# An antibody interface on a CDI immunity protein

A phenylalanine on one helix of the target, a CDI immunity protein domain-containing protein from Gammaproteobacteria, lay against all three heavy-chain binding loops of the starting antibody Fv. All structures here were modelled, and every gain, loss or tie in affinity was a computational estimate.

Target: MKIEDLAFIASKSNNMERDITEYCEQYLCTPPECLNQLTLHVAENYHTGKYSYEFSDEVVNLVFGHMTDDFILDHTVGNTLPEPAFSIYLAFDSGEYQRRSDADTVCPIKKYTDPEIALILEEYKGT

Starting Fv: VH: DVQLQESGPSLVKPSQTLSLTCSVTGDFITKHAWSWIRKFPGNRLEYMGYVNKDQKAFYNPSLKSRISITRDTSKNQYYLDLNSVTTEDTATYYCANIELEYWGQGTLVTVSA VL: DIVLTQSPATLSVTPGNSVSLSCRASQSVLSLLHWYQQKSHESPRLLIKYASQLESGIPSRFSGSGSGTDFTLSINSVETEDFGMYFCQQGRFAPFTFGGGTKLEIK

Numbering runs sequentially along each chain. Antibody residues are marked HC (heavy chain) or LC (light chain); unmarked residues, such as that phenylalanine, F64, belong to the target. Each design was built on, and compared with, the current lead, initially the starting Fv.

## The light-chain rim

LC L32->A + LC S56->T left predicted affinity about the same. In CDR-L1, alanine gave up the leucine's packing on E116, while framework LC K49 gained a salt bridge to that glutamate. In CDR-L2, threonine lost the serine's hydrogen bond to the S101 backbone. The original contacts seemed dispensable or replaceable, and the lead was unchanged.

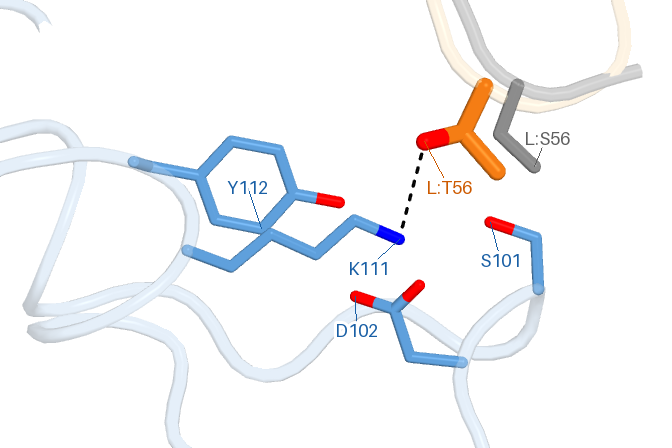
LC S56->T near S101, D102, K111 and Y112, with the old binder laid onto the new pose (old side chain gray, new orange, target residues blue). Each close-up shows one of several predicted models, with close polar atoms joined by dashes; only those that persist from model to model count as bonds in the text.

LC S28->D was expected to reduce affinity sharply. This CDR-L1 serine had only grazed E123, and the variant could not be placed reliably on the target. Repulsion between aspartate and that glutamate was a plausible, unconfirmed cause.

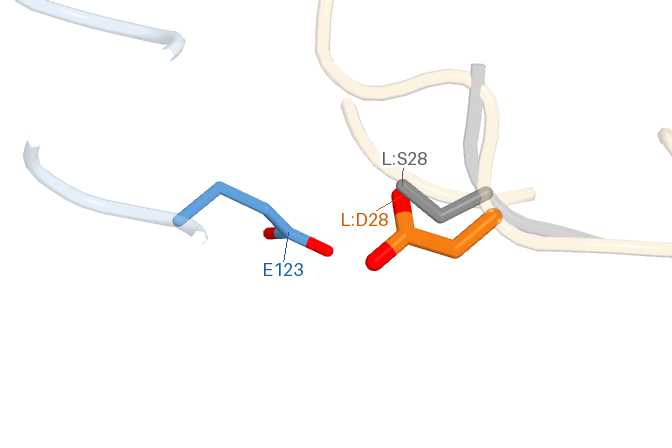
LC S28->D beside E123, with the variant laid onto the earlier design's pose.

## The heavy-chain loops and the F64 patch

With HC H32->P, the modelled interface deteriorated. The CDR-H1 histidine had packed on Y97, whereas proline merely brushed D93 and E96. The antibody shifted and HC F28 reached Y97 instead, apparently too little compensation for losing the histidine and constraining the backbone.

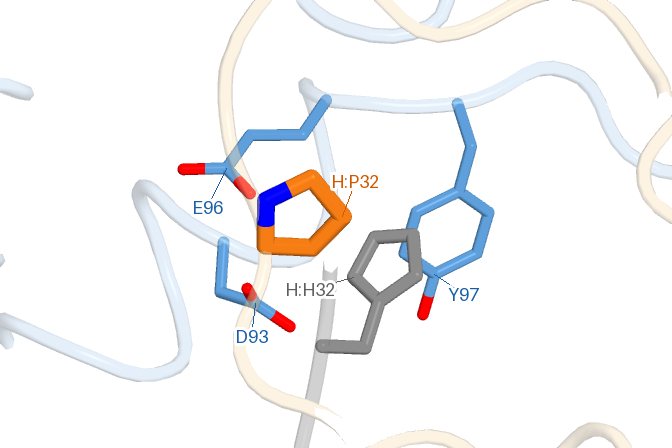
HC H32->P with D93, E96 and Y97.

HC D54->L + LC L32->H ranked lower. The CDR-H2 aspartate had scarcely met G65; leucine packed on L62. The histidine exchanged packing on E116 for a hydrogen bond to S87. Meanwhile HC A33 lost F64, which may have outweighed the new contacts, though neither mutation could be singled out.

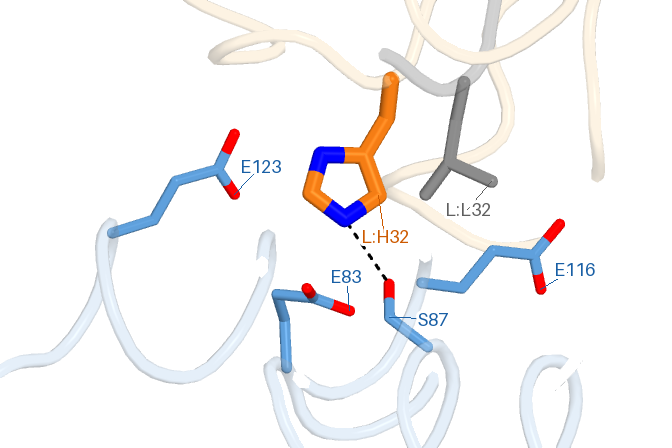
LC L32->H among E83, S87, E116 and E123.

HC A57->D + HC I98->Y was predicted to bind more weakly. In CDR-H2, alanine had skimmed T68 and aspartate found no lasting partner. In CDR-H3, tyrosine packed on L90 where isoleucine had packed on F64. The pose moved, separating HC A33 from F64 and HC D1 from its packing on R100. The bulky ring may have fitted this hydrophobic patch poorly.

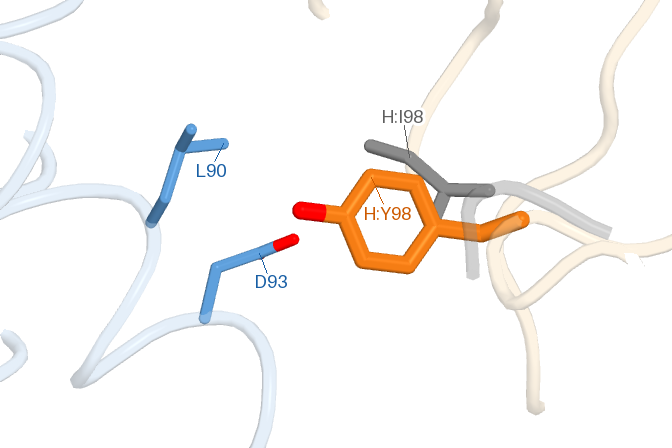
HC I98->Y near L90 and D93, with the old binder laid onto the new pose.

HC I98->L + LC F93->Y ranked level with the current lead, which stayed in place. Leucine retained F64 and added L90, suggesting that the patch accepted another aliphatic side chain of the same size. The CDR-L3 ring moved from E83 to T80 without evident benefit.

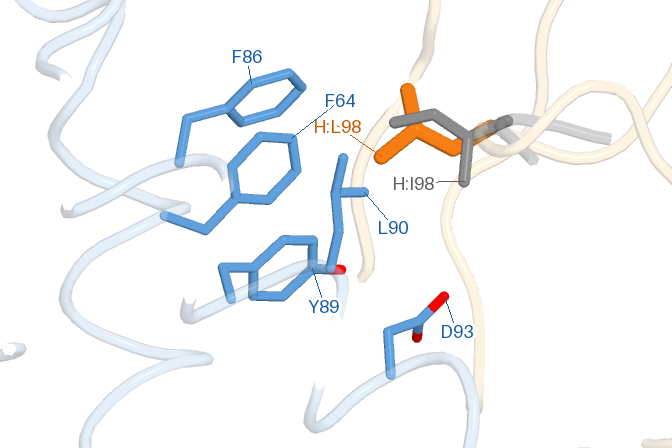
HC I98->L with F64, F86, Y89, L90 and D93.

HC F58->Y + LC F96->W was expected to enhance affinity and became the current lead. The CDR-H2 tyrosine kept the phenylalanine's packing on L81 and extended to T68. In CDR-L3, tryptophan held F86 but no longer L90. Elsewhere, HC I98 reached F86, LC L30 reached Y124, and HC H32 hydrogen-bonded to D93. The larger side chains may together have seated the antibody more snugly.

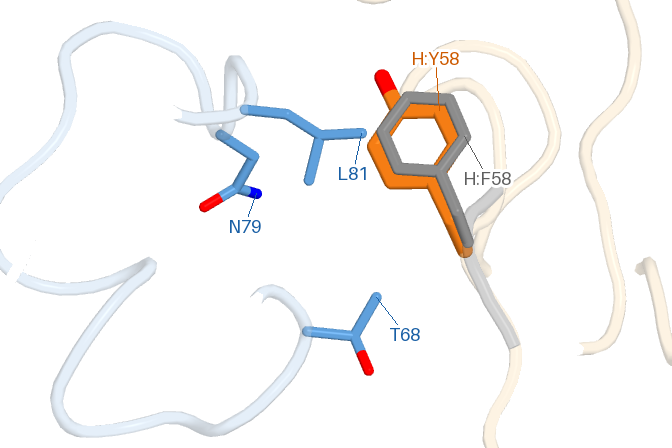
HC F58->Y beside T68, N79 and L81.

## The light chain along the C-terminal helix

LC S31->T + LC R92->I ranked far lower. In the current lead, the serine hydrogen-bonded to E123 and the CDR-L3 arginine lightly touched E83. No dependable model of the variant complex emerged. Removing a positive charge near acidic residues could have hurt, as could branching at the serine position, but the two effects could not be separated.

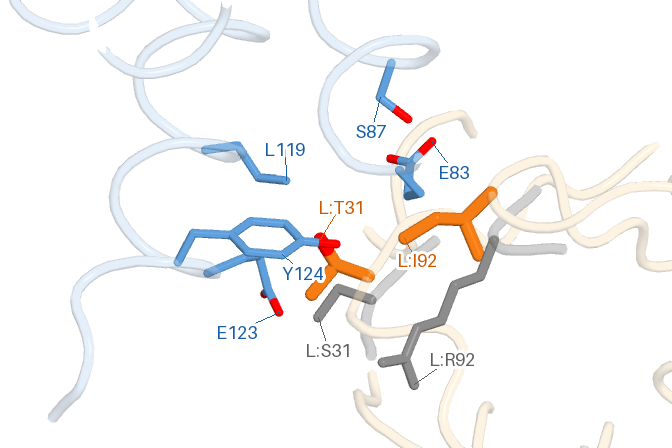
LC S31->T + LC R92->I, laid onto the earlier design's pose, near E83, S87, L119, E123 and Y124.

The modelled interface improved with LC L32->F + LC F93->W, and both were carried forward. Leucine, by then resting on E83, gave way to a ring that packed on S87, L119, I120 and Y124, while LC S31 also gained L119. Tryptophan only grazed T80, as its predecessor had. Filling the largely hydrophobic space between helices was the likelier explanation, although phenylalanine was not tested alone.

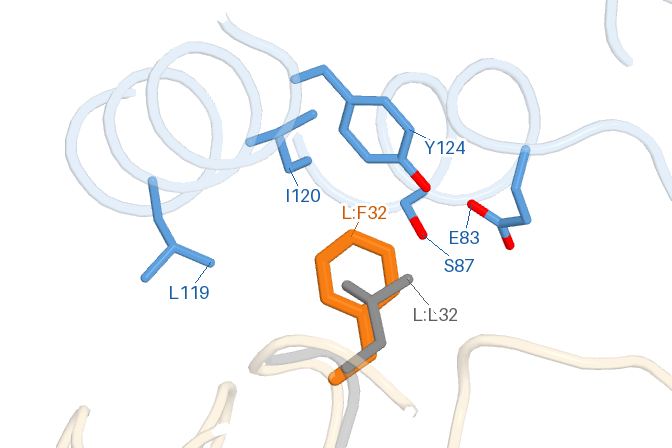
LC L32->F among E83, S87, L119, I120 and Y124.

LC Y50->I made no appreciable difference to predicted affinity. Isoleucine packed on E116 and L119 just as the CDR-L2 tyrosine had, so an aromatic ring seemed unnecessary here. The lead kept its tyrosine.

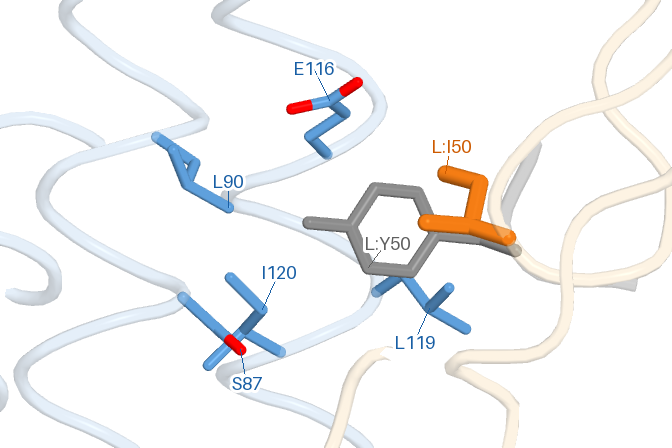
LC Y50->I with S87, L90, E116, L119 and I120.

## CDR-H3 and the surrounding light-chain contacts

HC E99->H was predicted to bind more tightly, making it the current lead. Glutamate had packed on L90 and D93, holding its negative charge close to the aspartate's. Histidine kept that packing, added S94 and Y97, and hydrogen-bonded to D93, which HC H32 released. This mutation stood alone, and its benefit probably came from turning a repulsion into a polar partnership.

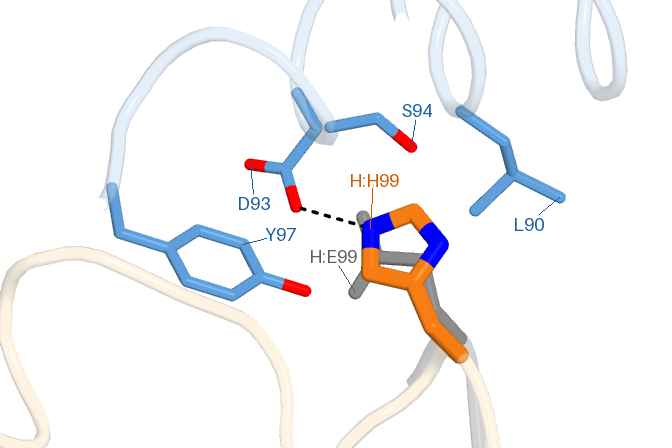
HC E99->H with L90, D93, S94 and Y97.

Expected affinity held steady with HC H99->Q + LC W93->H, so neither was adopted. Glutamine still hydrogen-bonded to D93 and added a bond to the L90 backbone, but lost Y97. The CDR-L3 histidine gave up most of the tryptophan's contact with T80 and E83. The tie suggested that an uncharged hydrogen-bond donor facing D93 mattered more than a ring.

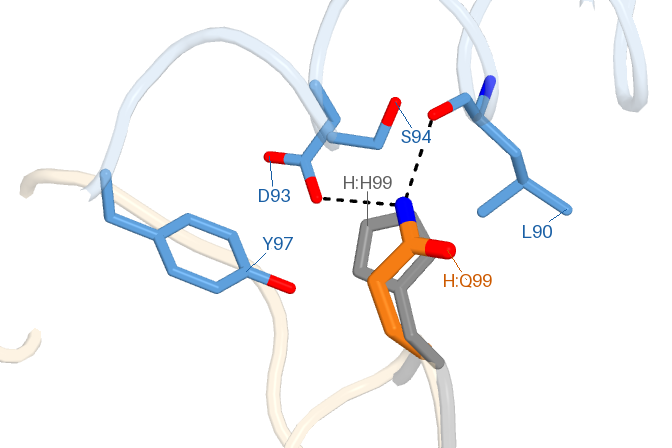
HC H99->Q with L90, D93, S94 and Y97.

LC F32->I + LC W96->Y was expected to reduce affinity. Isoleucine lost the phenylalanine's packing on S87, I120 and Y124, barely reaching E83 and S87. Tyrosine kept F86 but not L90, which the tryptophan had regained. HC Y50 also lost F86, and LC A94 its backbone hydrogen bond to T80. Both smaller side chains probably left space unfilled.

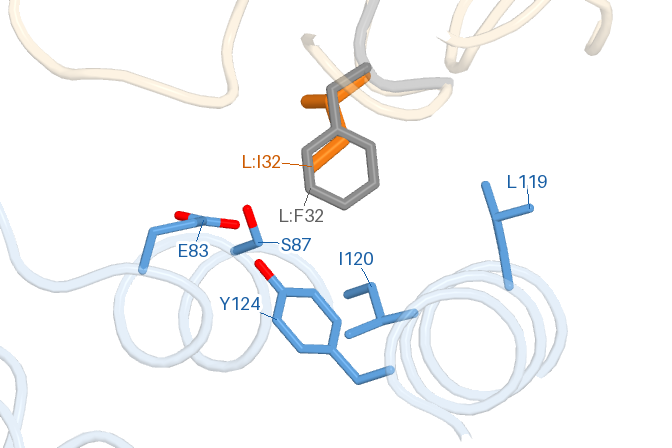
LC F32->I near E83, S87, L119, I120 and Y124.

With HC I98->H + HC Y102->F, the modelled interface deteriorated severely. Histidine kept the isoleucine's contacts with F64, F86 and L90 and added Y89; phenylalanine packed on Y97, which tyrosine had only skirted. LC W93 and LC A94 both lost T80. The contacts alone did not explain so large a drop, though burying a polar ring among hydrophobic residues may have been costly.

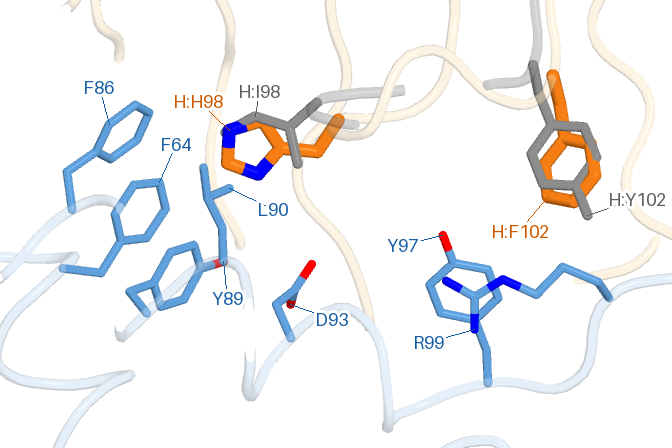
HC I98->H + HC Y102->F with F64, F86, Y89, L90, D93, Y97 and R99.

LC S56->W ranked about the same and was not retained. Tryptophan still packed on S101 but forfeited the serine's hydrogen bonds to D102 and K111. As with threonine earlier, this position appeared tolerant.

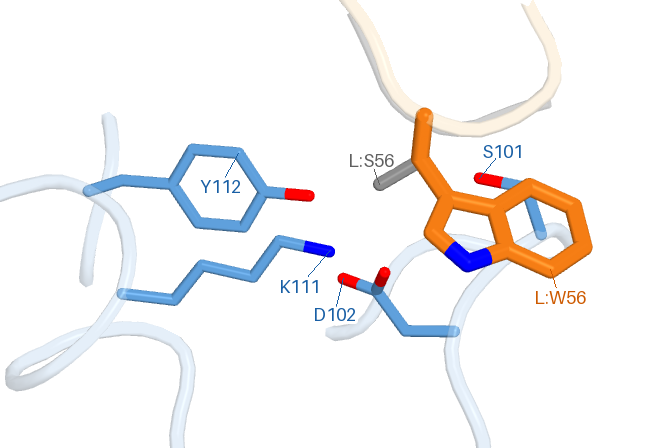
LC S56->W near S101, D102, K111 and Y112.

## The assembled interface

The best design combined HC F58->Y + HC E99->H + LC L32->F + LC F93->W + LC F96->W. It ranked far higher than the starting Fv, and its interface was predicted with confidence.

Final Fv: VH: DVQLQESGPSLVKPSQTLSLTCSVTGDFITKHAWSWIRKFPGNRLEYMGYVNKDQKAYYNPSLKSRISITRDTSKNQYYLDLNSVTTEDTATYYCANIHLEYWGQGTLVTVSA VL: DIVLTQSPATLSVTPGNSVSLSCRASQSVLSFLHWYQQKSHESPRLLIKYASQLESGIPSRFSGSGSGTDFTLSINSVETEDFGMYFCQQGRWAPWTFGGGTKLEIK

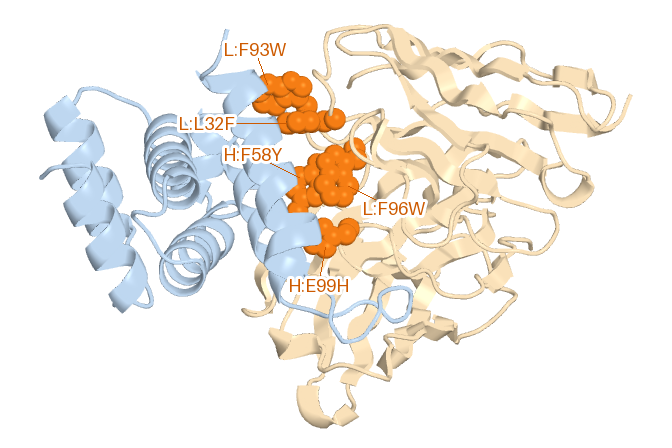
The final complex, with the target pale blue, the antibody pale orange and side chains that differ from the start as orange spheres.

## What the target wants

The predictions favored hydrophobic coverage of F64, L81, F86 and L90, with isoleucine or leucine at HC 98 and the pair HC Y58 and LC W96 nearby. They also favored phenylalanine at LC 32 against S87, I120 and Y124, and a hydrogen-bond donor, histidine or glutamine, at HC 99 facing D93. Salt bridges from HC D1 to R100, HC K56 to D69 and HC E101 to R99 appeared in both the starting and final models, though they were never tested. LC 50, LC 56 and LC 93 seemed more permissive.

The models argued against acidic side chains near D93 or E123 and proline at HC 32. On evidence from paired mutations only, they also disfavored polar rings at HC 98, shrinking LC F32 and LC W96, and replacing LC S31 and LC R92 with branched residues.